Researcher: The target is an acyl carrier protein from Trypanosomatidae: GSHMNDVLTRVLEVVKNFEKVDASKVTPESHFVKDLGLNALDVVEVVFAIEQEFILDIPDHDAEKIQSIPDAVEYIAQNPMAK

The starting binder is a nanobody, numbered sequentially along its chain: QVQLQESGGGLVQAGGSLRLSCAASGNISGIRVMGWYRQAPGKERELVASIVGESRPVYADSVKGRFTISRDNAKNTVYLQMNSLKPEDTAVYYCAAAKKGKYYSIRKLTDDTGYWGQGTQVTVSS

Backbone model:
């Protein structure tokens, strides 16, 4: 698949495996708070898990803008350091 | 290594306030999270509040609205302002920090993944 498809698949898997997330409710469009019921601390921890998957160090000002699966996919896909 | 020095604990009546401080020293480059955990007798250690990056606070639900965490980046120090204290806030409060690039849960920061202070007792009398 495409680079974007690979990023999406991996982000979906990370989010589905997060302890507090109901994997059956996760879609490519899911908002972490609104759709998945995560609180602010959960969102920080989900973003940490995404960093680990892609071996990234996301600056705080970028990390706090990641509130949904599309936000994460967009950030990662444009980042040349993402593995 | 990183050394954490806590201060500010004590005895206070319910409804009162205390302010905890924790200064980090040593090899502090790369600290991503720094904050406070507490352990009451017979209970597991739990997150109270943490600063992510330079200034982003997160809180446990039980303290949100009553406690405020802040960070002085020039001094590598975090502060926990504890207002409207309740007897159930009685615990040993530990400062902890963890570095960038490690996989960790803020809720489940461990002795192996974080640096920890010695703890300071907070006792809230009814």
């Amino acid at each position: 698949g495409s680079h974007m498809n690979d990023v999406l698949t991996r982000v979906l898997e990370v989010v589905k495996n997060f302890e507090k997330v109901d994997a059956s409710k996760v879609t490519p469009e899911s908002h972490f708070v609104k759709d998945l019921g995560l609180n602010a601390l959960d969102v920080v921890e989900v973003v940490f898990a995404i960093e680990q998957e892609f071996i990234l160090d996301i600056p705080d000002h970028d990390a706090e803008k990641i509130q949904s699966i599309p936000d994460a996919v967009e950030y990662i896909a444009q980042n040349p350091m993402a593995k | 290594q990183v050394q954490l020095q806590e201060s500010g604990g004590g005895l206070v009546q319910a409804g009162g306030s205390l302010r905890l401080s924790c200064a980090a020293s040593g090899n502090i480059s790369g600290i991503r999270v720094m904050g406070w955990y507490r352990q009451a007798p017979g209970k597991e250690r739990e997150l109270v509040a943490s600063i992510v990056g330079e200034s982003r606070p997160v809180y446990a639900d039980s303290v949100k609205g009553r406690f405020t965490i802040s960070r002085d980046n020039a001094k590598n120090t975090v502060y926990l302002q504890m207002n409207s204290l309740k007897p159930e806030d009685t615990a040993v409060y530990y400062c902890a920090a963890a570095k960038k690039g490690k996989y960790y849960s803020i809720r489940k920061l461990t002795d192996d993944t974080g640096y920890w202070g010695q703890g300071t007792q907070v006792t809230v009398s009814s």

What does the site look like?

Modeller: It is a largely helical, acidic surface, where the target's hydrophobic Leu41, Val44 and Phe48 lie among Asp42, Glu45, Glu51, Asp57, Asp60 and Glu64. Every structure and binding outcome here is a prediction from modelling, not a measurement. Each mutant carries swaps in the parent sequence, meaning the best nanobody so far.

Researcher: How do Gly53Ala, Tyr104Lys and Ile106Met alter recognition of the target?

Modeller: Predicted recognition worsens sharply. In the parent sequence, CDR3's Tyr104 and Ile106 both rest on target Phe48, and Ile106 also reaches target Leu41 and Glu45, while CDR2's Gly53 only grazes target Asp60. The mutant has no reliable pose. Disturbing the hydrophobic cover on Phe48 is a plausible cause, though no swap is isolated.

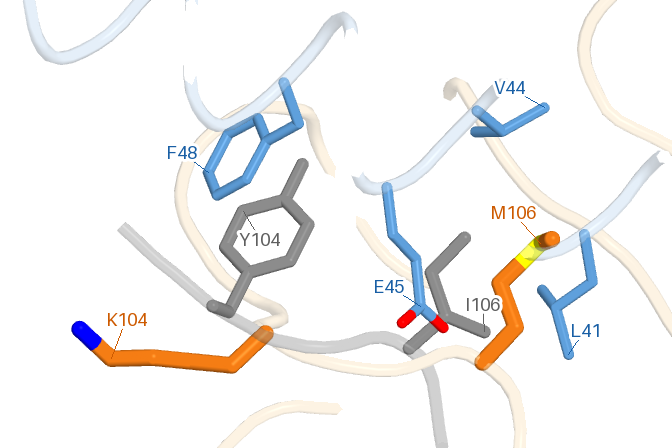
Ile106Met and Tyr104Lys near target Leu41, Glu45 and Phe48, with old side chains gray, new ones orange and target residues blue. Here and below, any dashes link polar atoms that lie close in one sampled model; a bond that most other predictions lack is treated as absent in the text.

Researcher: Can the Arg56Lys and Lys102His mutant out-bind the parent sequence?

Modeller: No, it is predicted to fall short. CDR2's Arg56 forms a salt bridge with target Asp60 and lies against Glu64, whereas lysine only brushes them, so positive charge alone seems insufficient. In CDR3, His102 also loses a faint contact with target Gln52.

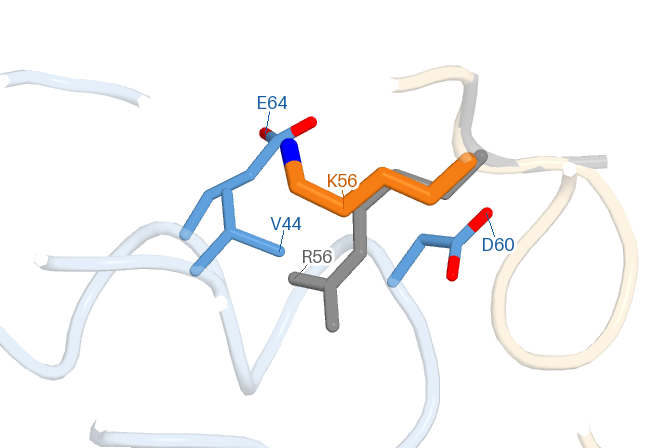
Arg56Lys overlaid near target Val44, Asp60 and Glu64.

Researcher: With Ser105Asn, Ile106His and Arg107Ile, is binding stronger or weaker?

Modeller: Much weaker in the prediction, with no dependable pose. All three original residues hydrogen-bond to target Glu45, the last two through backbone, and Arg107 forms salt bridges with target Asp42 and Glu45. Isoleucine cannot pair with those acids, which probably contributes.

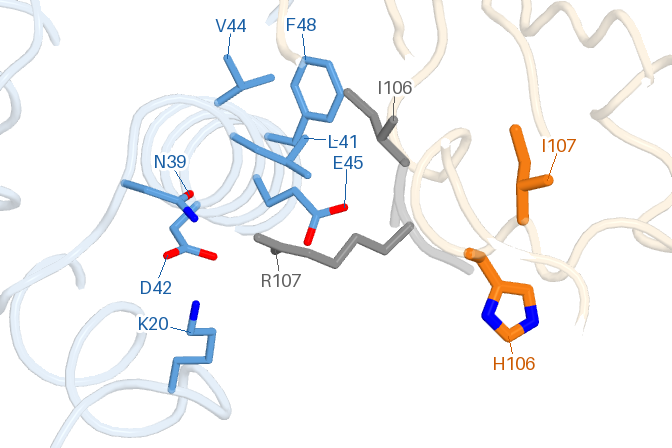
Arg107Ile and Ile106His overlaid near target Asp42, Glu45 and Phe48.

Researcher: What do Ser55Asn and Arg56Leu do to the interaction?

Modeller: The predicted interaction is enhanced, and this becomes the parent sequence. Leu56 gives up the salt bridge but packs against target Val44 and Glu64. Binder residues 54, 55 and 56 now make backbone hydrogen bonds to target Asp60, where Ser55 had no steady contact. CDR2 seems to seat more closely, though either swap could be responsible.

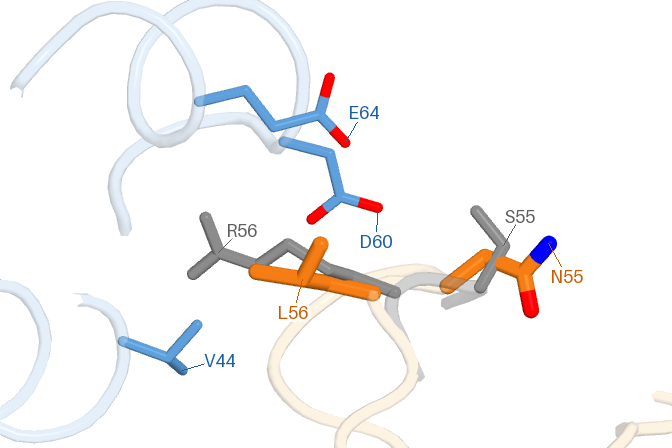
Arg56Leu and Ser55Asn overlaid near target Val44, Asp60 and Glu64.

Researcher: How does recognition change with Tyr103Ala, Tyr104Ala and Lys108Gly?

Modeller: It is predicted to worsen greatly, and no trustworthy pose emerges. The tyrosines cover target Phe48, Ala49 and Gln52, and Lys108 pairs with target Glu19. Such small replacements presumably strip away both packing and charge attraction.

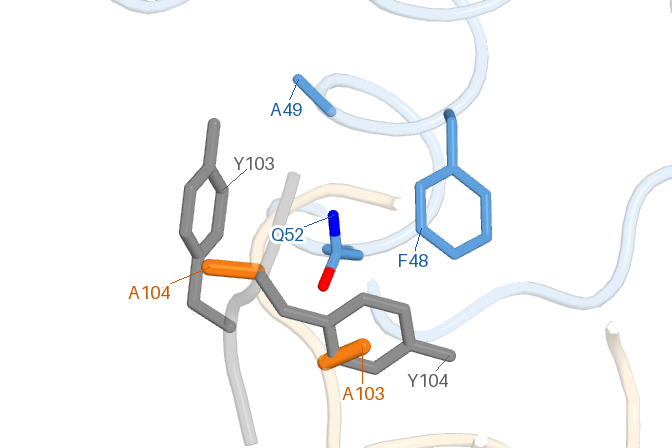
Tyr103Ala and Tyr104Ala overlaid near target Phe48, Ala49 and Gln52.

Researcher: Can Lys102Tyr, Ser105Thr and Asp112Lys together beat the parent sequence?

Modeller: Yes, the prediction says they can, and all three carry forward. The contacts don't explain it: residue 102 still only grazes target Gln52, Thr105 loses serine's hydrogen bond to target Glu45, and residue 112 has no steady contact either way. A slightly more positive CDR3 might suit this acidic target.

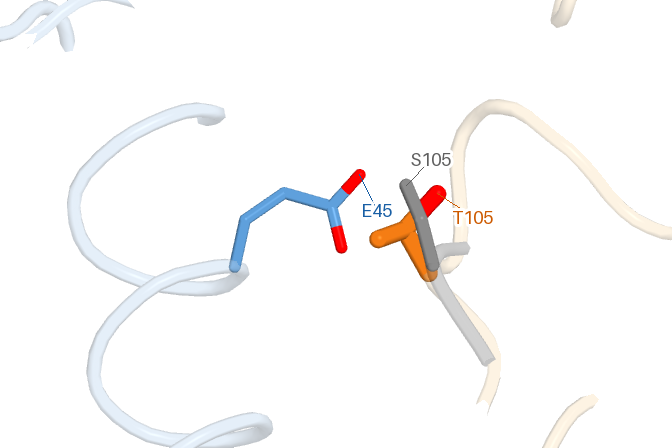
Ser105Thr beside target Glu45.

Researcher: Is binding stronger or weaker with Gly114Ala?

Modeller: Stronger, as modelled, so Ala114 joins the parent sequence. Neither residue makes steady contact with the target. Alanine restricts the backbone more than glycine and might steady CDR3, but that is an inference.

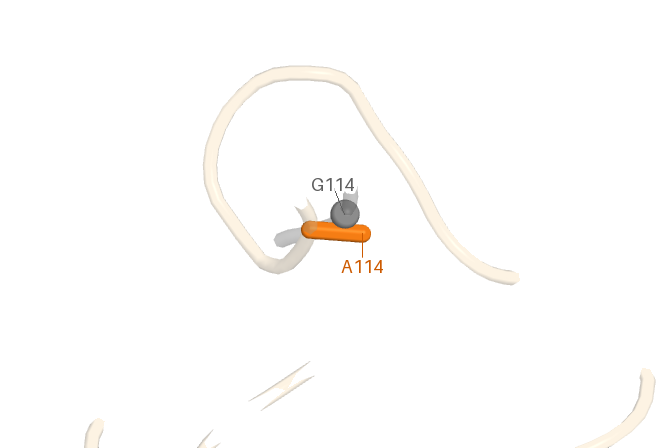
Gly114Ala, with no target residue close enough to draw.

Researcher: How do Val33Leu and Tyr104Leu affect the interaction?

Modeller: The computed interaction is greatly diminished, without a credible pose. CDR1's Val33 and CDR3's Tyr104 both contact target Phe48, and Tyr104 also makes a backbone hydrogen bond with target Gln52. Both replacements are hydrophobic, so shape probably matters too.

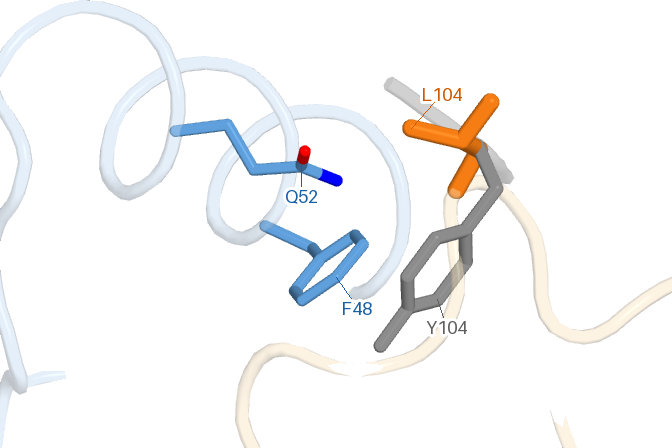
Tyr104Leu beside target Phe48 and Gln52.

Researcher: What happens to recognition with Val52Thr and Thr105Trp?

Modeller: Predicted recognition worsens badly, leaving the pose uncertain. CDR2's Val52 lightly touches target Val44, Phe48 and Asp60, and Thr105 skims target Glu45. Either a hydroxyl near the hydrophobic patch or a bulky ring in CDR3 could be the trouble.

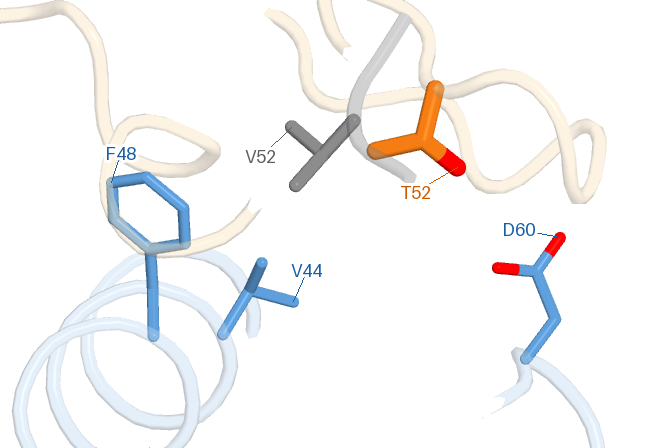
Val52Thr overlaid near target Val44, Phe48 and Asp60.

Researcher: Can Thr105Phe alone out-bind the parent sequence?

Modeller: No, it falls far short in the prediction. The ring gains packing against target Phe18 and Glu45, but contacts vanish elsewhere: binder Glu54 stops packing on target Asp60, binder Leu56 leaves target Glu64, and binder Lys100 loses its hydrogen bond to the backbone of target Leu56. The extra bulk may shift the whole nanobody.

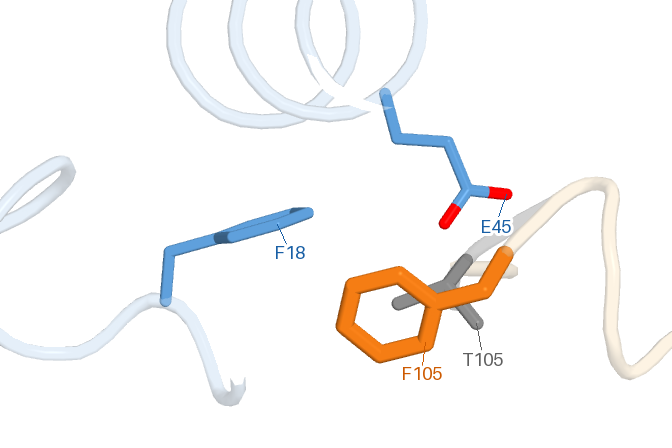
Thr105Phe beside target Phe18 and Glu45.

Researcher: Does Glu54Ser make binding stronger or weaker?

Modeller: Much weaker, by prediction. Although binder Glu54 carries the same charge as target Asp60, it packs against that residue and hydrogen-bonds with it, including to its backbone. Serine retains hydrogen bonding but loses the packing, and binder Leu56 loses its backbone bond to Asp60. That fit apparently outweighs the repulsion.

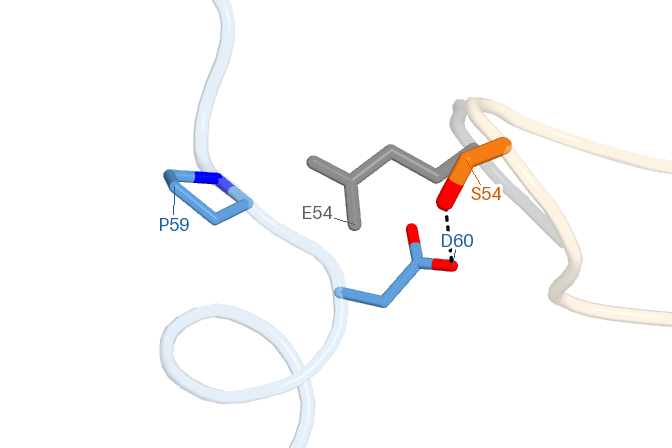
Glu54Ser beside target Pro59 and Asp60.

Researcher: How do Arg32Lys and Thr105Ser alter the interaction?

Modeller: It is predicted to be greatly diminished, with no settled pose. CDR1's Arg32 lies on target Phe48, pairs with Glu51 and Asp57, and hydrogen-bonds to the backbone of target Ile58. Lysine probably cannot span that network as arginine's broad tip does. Earlier designs tolerate Ser105, which points toward residue 32 without proving it.

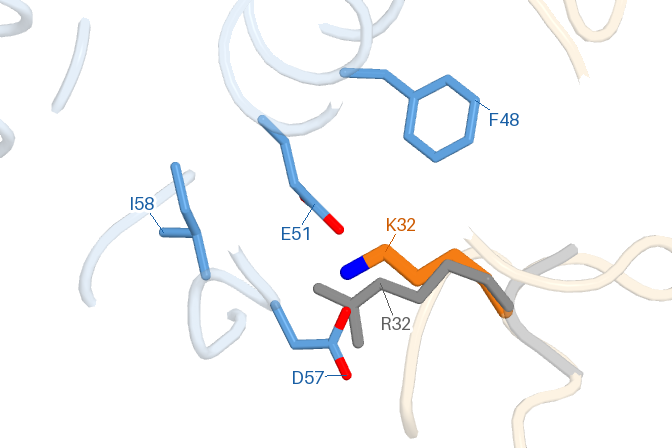
Arg32Lys overlaid near target Phe48, Glu51, Asp57 and Ile58.

Researcher: How is recognition affected by combining Glu54Ser and Thr105Phe?

Modeller: Predicted recognition worsens markedly. Each swap alone loosens CDR2's contacts around target Asp60, and together they yield no convincing pose, so neither rescues the other.

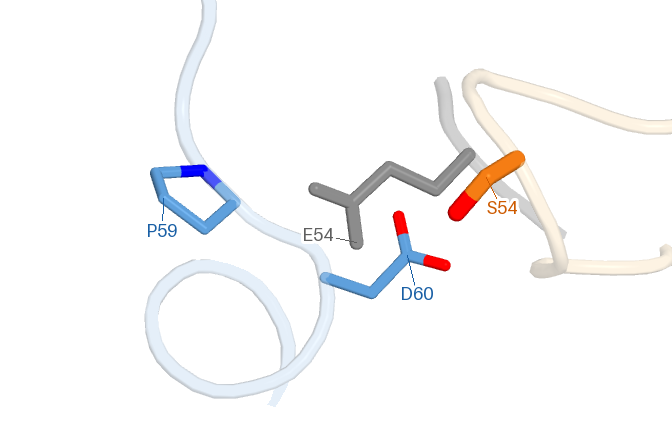
Glu54Ser overlaid near target Pro59 and Asp60.

Researcher: Can a mutant with Glu54Lys and Asn55Arg outdo the parent sequence?

Modeller: No, it is predicted to fall well short. Arg55 gains salt bridges with target Glu51 and Asp60, but Lys54 keeps only backbone hydrogen bonding to Asp60. Binder Arg32 loses its packing on target Asp57 and its bond to Ile58, and binder Leu56 leaves target Val44. The new charge pairs seem to displace better contacts.

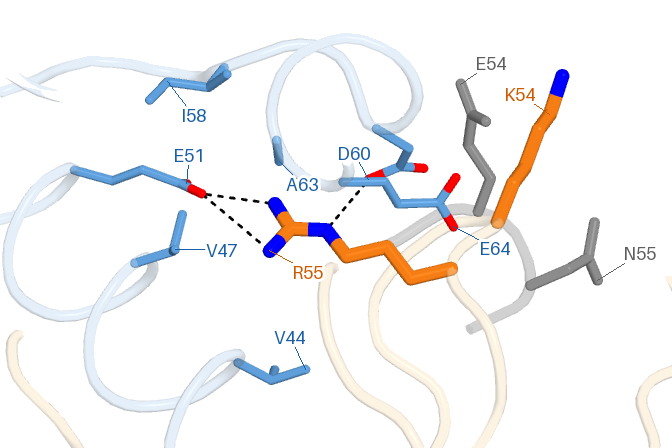
Asn55Arg and Glu54Lys overlaid near target Glu51, Ile58 and Asp60.

Researcher: And Leu56His: stronger or weaker?

Modeller: Far weaker in the model. Histidine keeps the contact with target Val44 and the backbone bond to Asp60, but no longer packs on Glu64. Binder Lys100 also loses its bond to the target's backbone. A flat, polar ring seems to fit here less well than leucine.

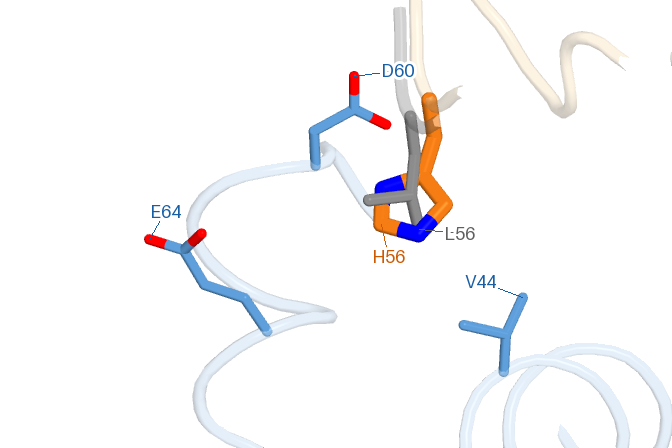
Leu56His beside target Val44, Asp60 and Glu64.

Researcher: What do Tyr104Gly, Thr105Phe and Ala114Gly do to the interaction?

Modeller: The modelled interaction is severely diminished, and the pose is unreliable. The mutant removes the ring that meets target Phe48, adds bulk beside target Glu45 and undoes the favorable alanine. All three could contribute.

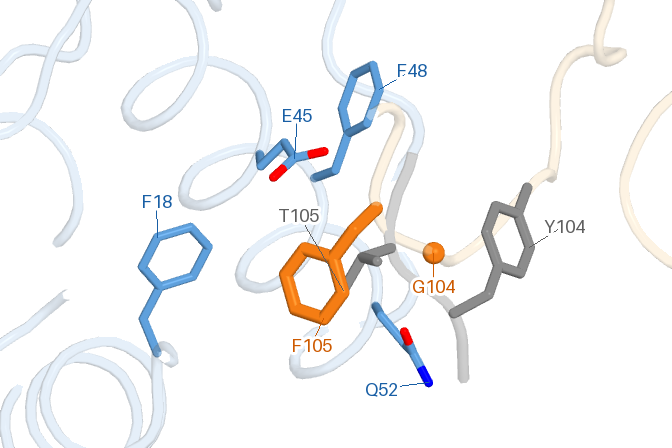
Tyr104Gly and Thr105Phe near target Phe18, Glu45, Phe48 and Gln52.

Researcher: How do Arg32Trp, Tyr103Asn and Ile106Lys change recognition?

Modeller: It is predicted to worsen steeply, with no firm pose. Tryptophan cannot form salt bridges with target Glu51 and Asp57, asparagine offers less cover for target Ala49 and Gln52, and lysine brings charge toward target Phe48. Their effects cannot be separated.

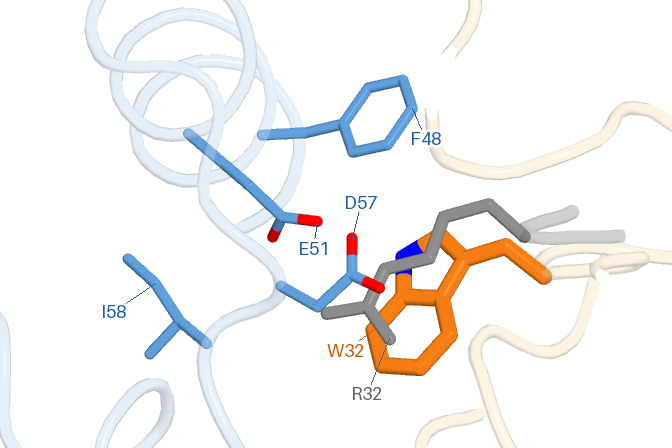
Arg32Trp overlaid near target Phe48, Glu51, Asp57 and Ile58.

Researcher: Can Glu54Gly with Thr105Asn out-bind the parent sequence?

Modeller: No, the prediction puts it far behind, without a secure pose. Glycine removes the side chain that fits against target Asp60, consistent with the other losses at binder position 54. Asparagine's effect beside target Glu45 remains unresolved.

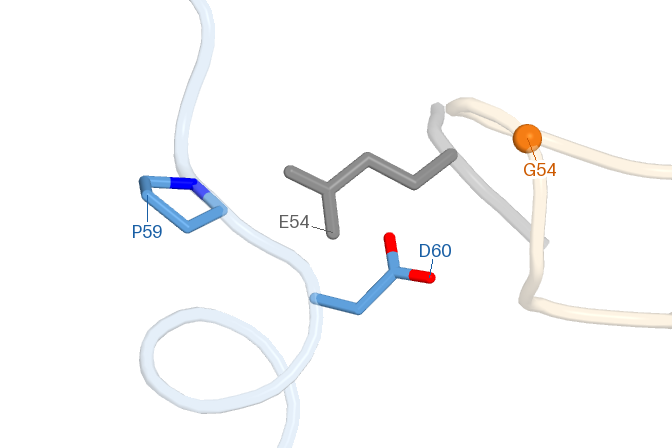
Glu54Gly overlaid near target Pro59 and Asp60.

Researcher: Which design is best overall?

Modeller: The one carrying Ser55Asn, Arg56Leu, Lys102Tyr, Ser105Thr, Asp112Lys and Gly114Ala. It has a confidently modelled interface and is predicted to bind far better than the start.

Its sequence is: QVQLQESGGGLVQAGGSLRLSCAASGNISGIRVMGWYRQAPGKERELVASIVGENLPVYADSVKGRFTISRDNAKNTVYLQMNSLKPEDTAVYYCAAAKKGYYYTIRKLTDKTAYWGQGTQVTVSS

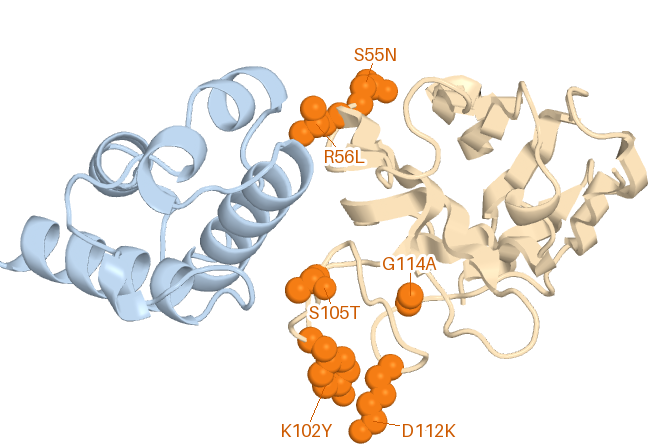
The final complex, with the target pale blue, the binder pale orange and changed side chains as orange spheres.

Researcher: What does this target want from a binder?

Modeller: The predictions favor a hydrophobic center edged with well-placed positive charges. Binder Val33, Tyr104 and Ile106 cover target Phe48, binder Leu47 and Val58 meet target Leu41, and binder Tyr103 covers target Ala49 and Gln52. Binder Arg32 and Lys100 pair with target Glu51 and Asp57, and binder Arg107 with target Asp42 and Glu45. Many of these positions change only in groups or not at all, so their individual weight is uncertain.

In CDR2, the predictions favor Glu54, Asn55 and Leu56 hydrogen-bonding through backbone to target Asp60, with leucine packed against target Val44 and Glu64. In CDR3 they favor a small residue at 105 and alanine at 114. They disfavor large rings at 105, histidine at 56, shortening Glu54, stripping the cover from target Phe48, and adding salt bridges at the cost of the existing fit.